# Fitting a minibinder to a Trm112 family protein

How does a small helical protein grip a greasy surface made largely of loops? That was the problem posed by this site on a Trm112 family protein from Ectothiorhodospiraceae. Its leucines, isoleucines and prolines offered surface to bury, but beside them lay charges and backbone groups that are costly to take out of water.

The target sequence: MDVDPKLLEILVCPLTTVSVRALDEARLLRLNRAIARRELRYHDGSVVEVPLDEALTTTDGRIVYRIDDGIPIMLIERAIPTEYMDNWW

The starting binder, 65 residues long: SEKGKKVWKRWKKYFQEQGLTKEEADELAKLSAKEMGKKIKEKMGDRIAGQAEAIAKYIKAELEQ

Structure prediction before any mutation:
Amino acid sequence: MDVDPKLLEILVCPLTTVSVRALDEARLLRLNRAIARRELRYHDGSVVEVPLDEALTTTDGRIVYRIDDGIPIMLIERAIPTEYMDNWW
Amino acid sequence: SEKGKKVWKRWKKYFQEQGLTKEEADELAKLSAKEMGKKIKEKMGDRIAGQAEAIAKYIKAELEQ
């Protein structure tokens, strides 16, 4: 995990203000499989095309944010909704 | 500090990717946490949705260690 825990303590989801935590490897793999099938979309509707190296999720499991090169991409348009996914949380 | 410089280098690259010029990014490091947060919010607008101050505080804290 490249992201500093001190930063995680102060970040919140820009859409819902819910706290975030590291996404587990099993769910990360599921997202990357969906990315390979072009079935995962950002909040702005665009298809996620680049696999996730690491990610954060809201503590309620509804939204994911990618981490690129140690930087959490905490942007409303780059939120990845996940609450619609079967057996997700 | 060396850790803080590494943290800043990663964030500076990110800000430049989001549209700041090198000069604008270099100026951020000279500001107080509050002023840095304000400048980030000016440049990135609602995209960052209020996270600018938190990110600026984190960066400045790491730079000062």

Each candidate was made from the parent sequence, meaning the best design up to that point. All structures and binding outcomes here were computed, and none was measured.

## 1. W11Y and Q51L

We began with W11Y and Q51L, and predicted affinity decreased. In the parent sequence, Trp11 on helix 1 lay against target Ile71 and Pro72, while Gln51 on helix 4 hydrogen-bonded to the backbone of target Val12. Tyrosine offered less surface and leucine's side chain could not make that bond, but the candidate could not be placed reliably, so neither explanation was confirmed.

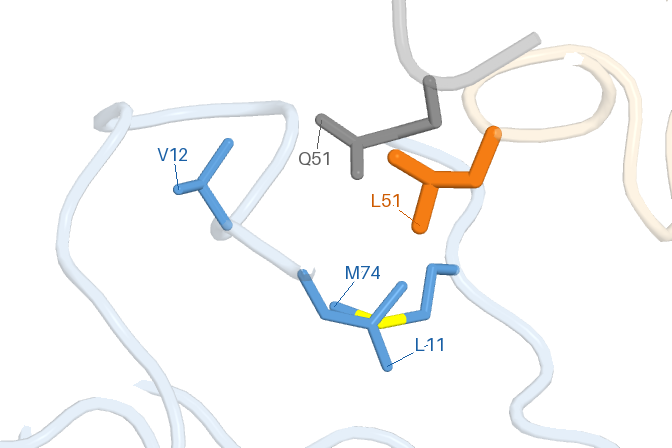
Q51L beside target Leu11, Val12 and Met74, with the old side chain gray, the new one orange and target residues blue. The close-ups each come from a single predicted structure, whose polar contacts are dashed; the text counts only contacts that most of the models share.

## 2. I55L and E62D

Pairing I55L with E62D had a negative predicted effect. On helix 4, binder Ile55 had only grazed target Leu11, whereas Glu62 had formed a salt bridge with target Lys6, close to the like charge of target Asp4. No dependable structure emerged to separate the two substitutions.

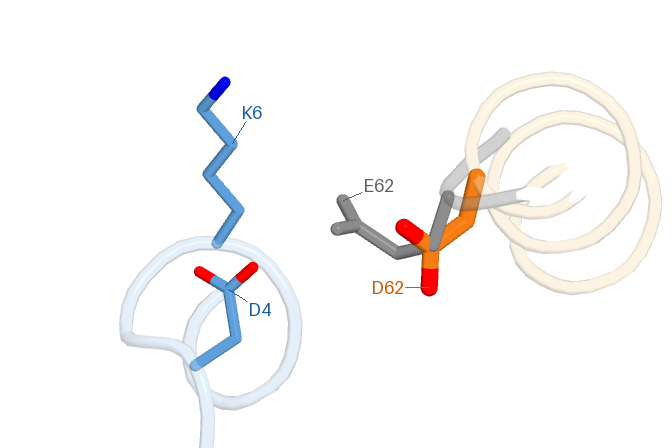
E62D with target Asp4 and Lys6.

## 3. E62D

What about E62D alone? It was also expected to hurt. The binding geometry was uncertain, but aspartate, one methylene shorter, may have reached target Lys6 less well while keeping a negative charge near Asp4.

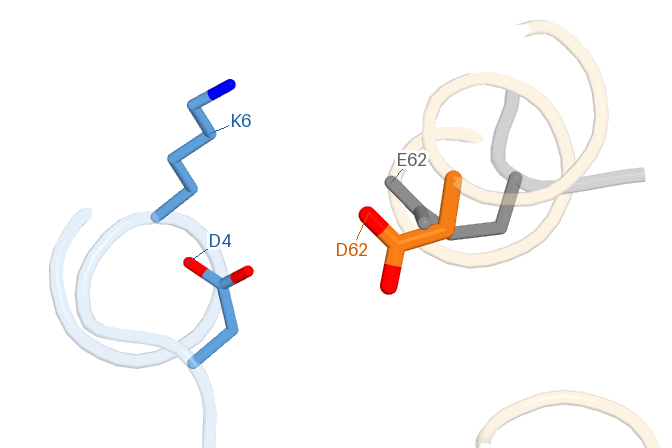
E62D near target Asp4 and Lys6.

## 4. D46S and E62D

With D46S and E62D together, predicted affinity fell. Binder Asp46 had merely brushed target Ile76. Serine there evidently did not make up for the shorter acid at position 62, and the complex again had no convincing arrangement.

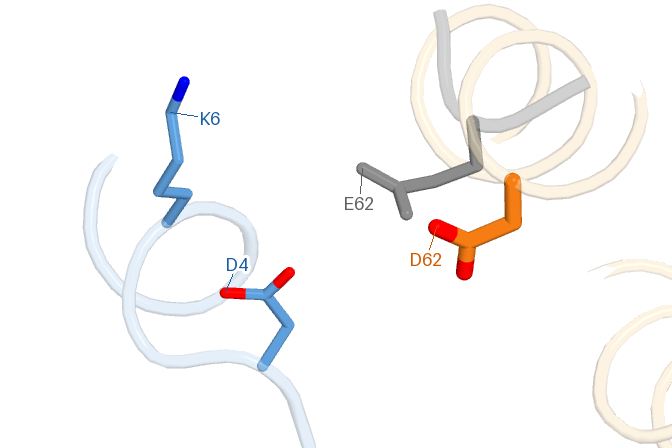
Target Asp4 and Lys6 alongside E62D.

## 5. Q51N

The substitution Q51N increased predicted affinity greatly. Binder Asn51 kept the packing and the hydrogen bond to the backbone of target Val12, and added contact with target Leu11. Elsewhere, binder Arg10 settled against target Ile71. The shorter amide probably allowed a closer fit to the loop, and this candidate became the parent sequence.

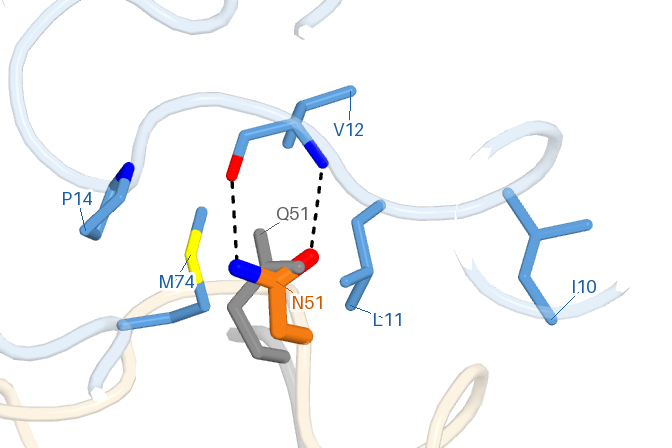
Q51N among target Leu11, Val12, Pro14 and Met74.

## 6. R10K and Y14F

Next came R10K and Y14F, whose predicted effect was positive. On helix 1, binder Lys10 touched target Ile71 as arginine had. Binder Phe14 retained tyrosine's contacts with target Ile71 and Ile73 and also reached Leu75. Shedding a hydroxyl plausibly suited these nonpolar neighbours, although this pair alone could not assign the credit. Both substitutions were carried forward.

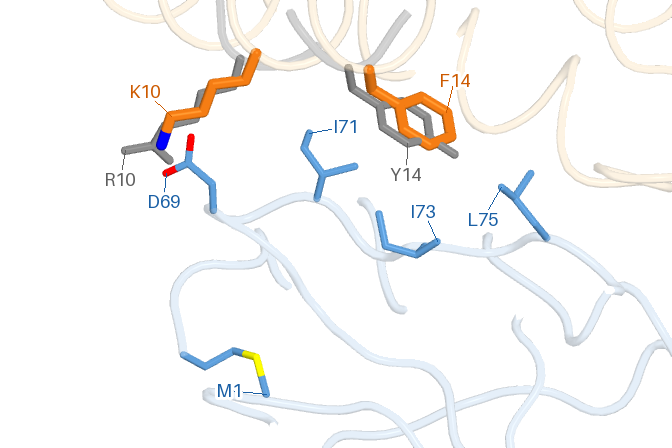
Y14F and R10K with target Asp69, Ile71, Ile73 and Leu75.

## 7. N51P

N51P was expected to help. Proline gave up the hydrogen bond to target Val12 and the contact with Leu11, nestling instead against Val12, Pro14 and Met74. Binder Ala49 left target Pro14, but binder Ile48, Ala54 and Tyr58 gained target Leu75, Leu11 and Lys6, respectively. Apparently, snug nonpolar packing was worth more than the hydrogen bond. Pro51 joined the parent sequence.

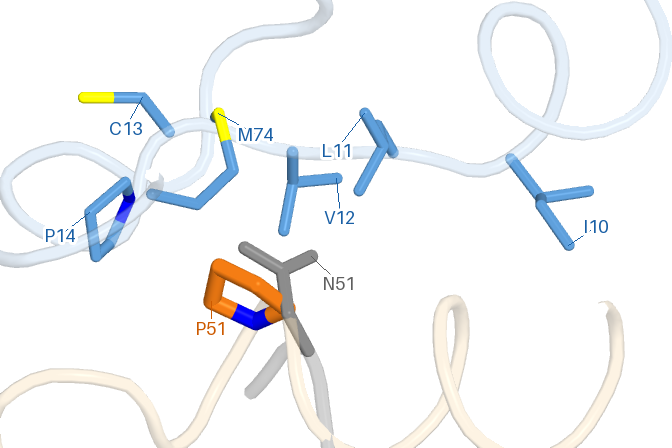
N51P with target Leu11, Val12, Pro14 and Met74.

## 8. K57L and E62I

Combining K57L and E62I sharply decreased predicted affinity. Binder Lys57 had rested on target Ile10, which leucine scarcely reached, and Ile62 lost the salt bridge to target Lys6 without finding a steady partner. Binder Lys3 also lost its bridge to target Asp4, and Pro51 its contact with target Val12. New packing between binder Trp11 and target Leu7 seemed poor compensation.

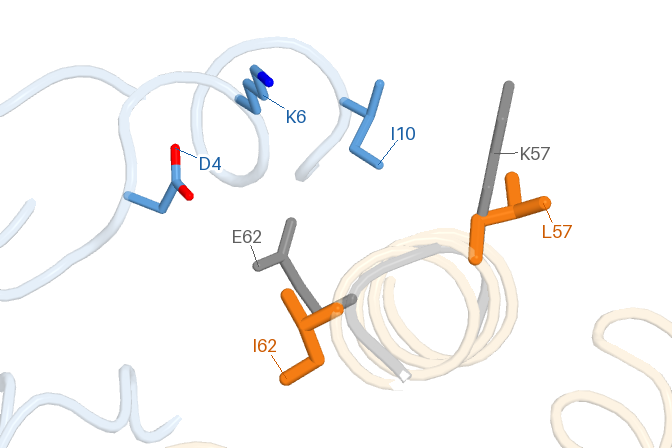
E62I and K57L with target Asp4, Lys6 and Ile10.

## 9. F14Y and A54W

For F14Y with A54W, the predicted effect was strongly negative. Binder Ala54 had sat against target Ile10 and Leu11, where tryptophan may not have fitted, while tyrosine returned a hydroxyl to a ring that had touched target Leu75. Without a trustworthy structure, both explanations remained guesses.

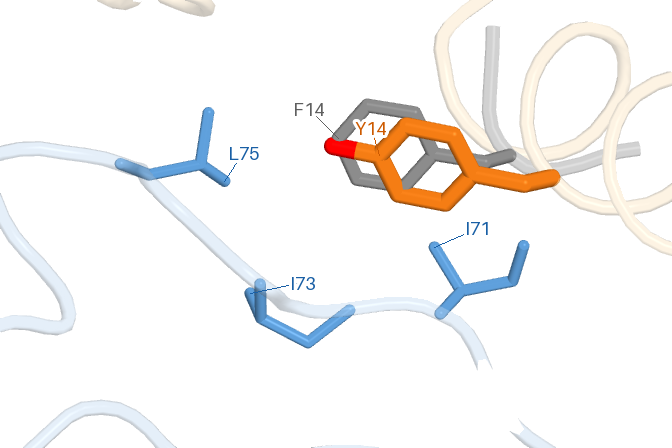
F14Y with target Ile71, Ile73 and Leu75.

## 10. Q18P and E62M

Q18P plus E62M was expected to hurt badly. Binder Gln18 had hardly touched target Leu75, but proline could have disturbed helix 1. Uncharged methionine could not replace the salt bridge to target Lys6. How this candidate would sit remained unresolved.

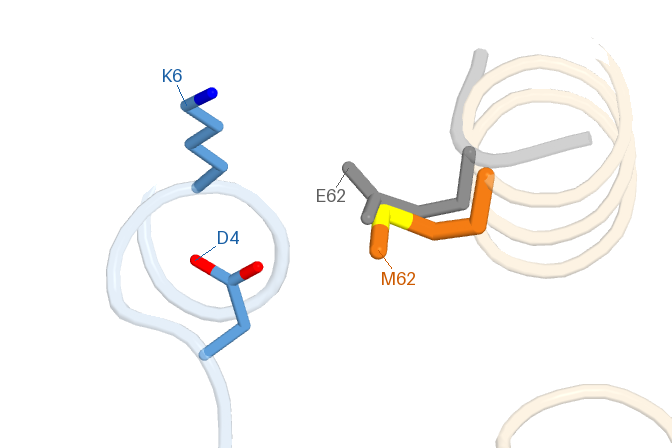
E62M with target Asp4 and Lys6.

## 11. W11D

With W11D, predicted affinity dropped steeply. The binder's broad indole had covered target Ile71 and Pro72. No reliable complex emerged, but a small carboxylate would presumably cover little of that surface and resist leaving water.

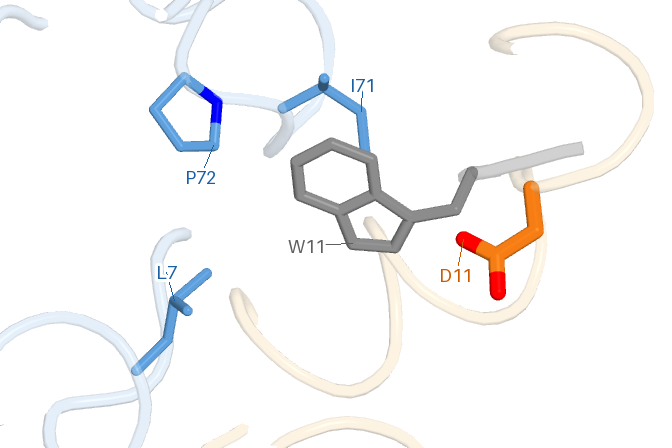
W11D laid onto the parent sequence's pose, with target Leu7, Ile71 and Pro72.

## 12. Q18A and A54I

Q18A and A54I together had a large negative predicted effect. Binder position 18 still only skimmed target Leu75, while Ile54 kept target Ile10 but lost Leu11. Binder Trp11 lost target Pro72 and Lys3 lost target Asp4, although binder Lys13 gained a salt bridge to target Asp69. The branched side chain may have pushed the binder out of position, but it was not tested alone.

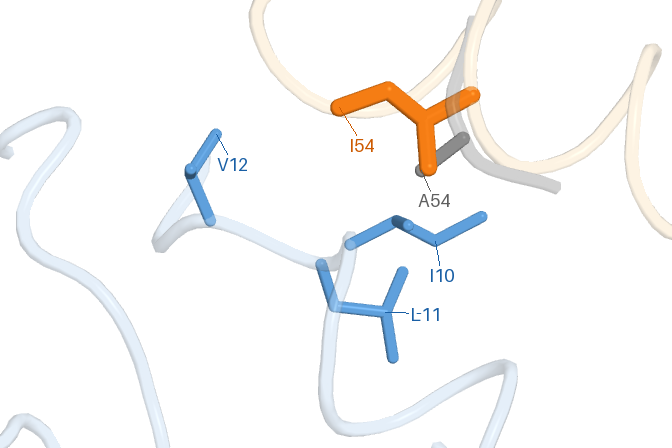
A54I with target Ile10, Leu11 and Val12.

## 13. F14Y

On its own, F14Y decreased predicted affinity. Binder Tyr14 held target Ile71 and Ile73 but lost Leu75, and binder Lys10 slipped off target Ile71. Here the hydroxyl was the only change, supporting the idea that this patch preferred a wholly nonpolar ring.

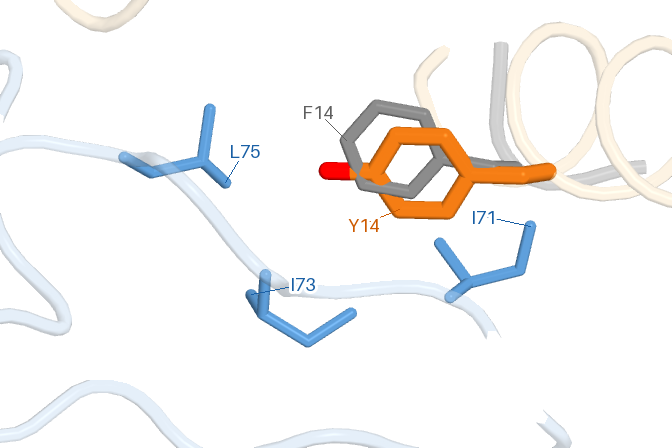
F14Y beside target Ile71, Ile73 and Leu75.

## 14. R47L

R47L was expected to hurt considerably. Binder Arg47, on helix 4, had lain on target Leu75, formed a salt bridge with Glu77 and shared a backbone hydrogen bond with Ile76. Leucine preserved the backbone bond and touched Glu77, but lost the charge pairing and the Leu75 contact. Arginine's long stem and charged tip probably both mattered.

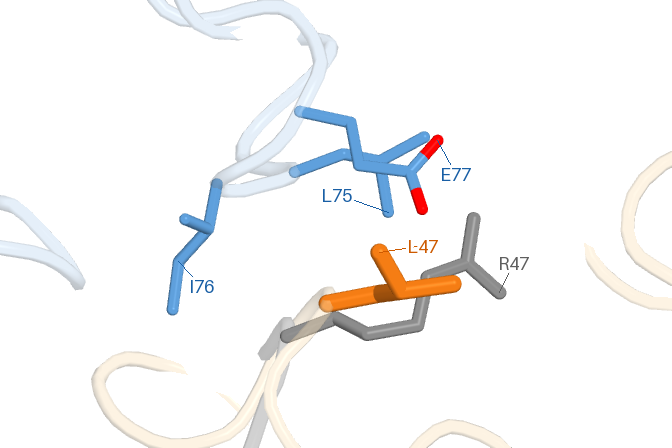
R47L with target Leu75, Ile76 and Glu77.

## 15. Y58A

Y58A brought a large decrease in predicted affinity. Binder Tyr58 had spread across target Asp4, Lys6 and Leu7 and hydrogen-bonded to Asp4, whereas alanine made no lasting contact. Binder Lys3 and Pro51 also lost target Asp4 and Val12, respectively, suggesting that the ring had steadied the wider interface.

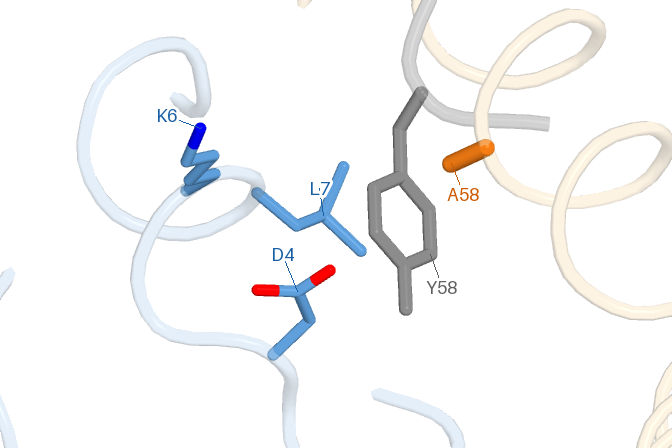
Y58A with target Asp4, Lys6 and Leu7.

## 16. P51Q

The predicted effect of P51Q was strongly negative. Glutamine restored the hydrogen bond to the backbone of target Val12 but surrendered Pro14 and Met74. Although binder Ala49 gained target Pro14 and Ile76, binder Ile48 and Ala54 lost target Leu75 and Leu11, respectively. Once more, compact shape appeared to outweigh the hydrogen bond.

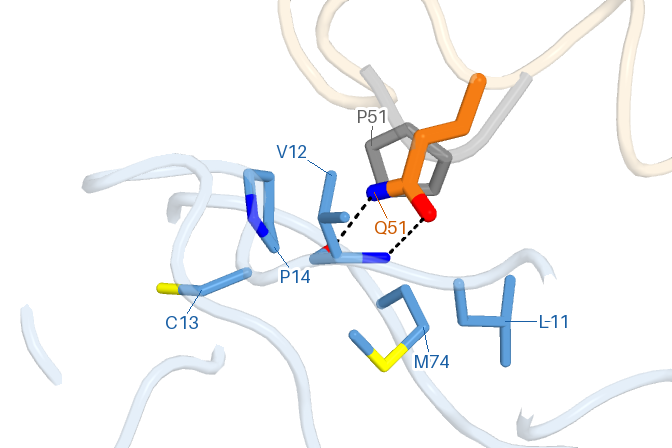
P51Q with target Leu11, Val12, Pro14 and Met74.

## What this target wanted

The best design was candidate 7, carrying R10K, Y14F and Q51P. Its interface was modelled confidently, and its predicted affinity was far above that of the starting binder.

The final sequence: SEKGKKVWKKWKKFFQEQGLTKEEADELAKLSAKEMGKKIKEKMGDRIAGPAEAIAKYIKAELEQ

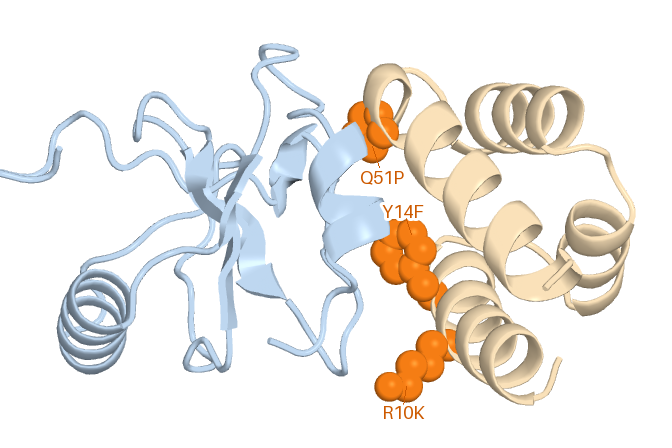
The whole final complex, with the target pale blue, the binder pale orange and side chains that differ from the start as orange spheres.

So what did the predictions favor? On binder helix 1, they favored Trp11 and Phe14, aromatic rings covering the target loop from Ile71 to Leu75. On helix 4, they favored compact residues, with Pro51 against target Val12, Pro14 and Met74 and, less certainly, Ala54 against target Ile10 and Leu11. Around that core, binder Arg47 paired with target Glu77, Tyr58 with target Asp4, and Glu62 with target Lys6.

The predictions argued against replacing the rings at binder positions 11 and 58 with small residues, adding a hydroxyl at 14, using a long side chain at 51 or, probably, adding bulk at 54. They also disfavored shortening Glu62, and every candidate that traded a salt-bridging residue for a greasy one was expected to bind much more weakly.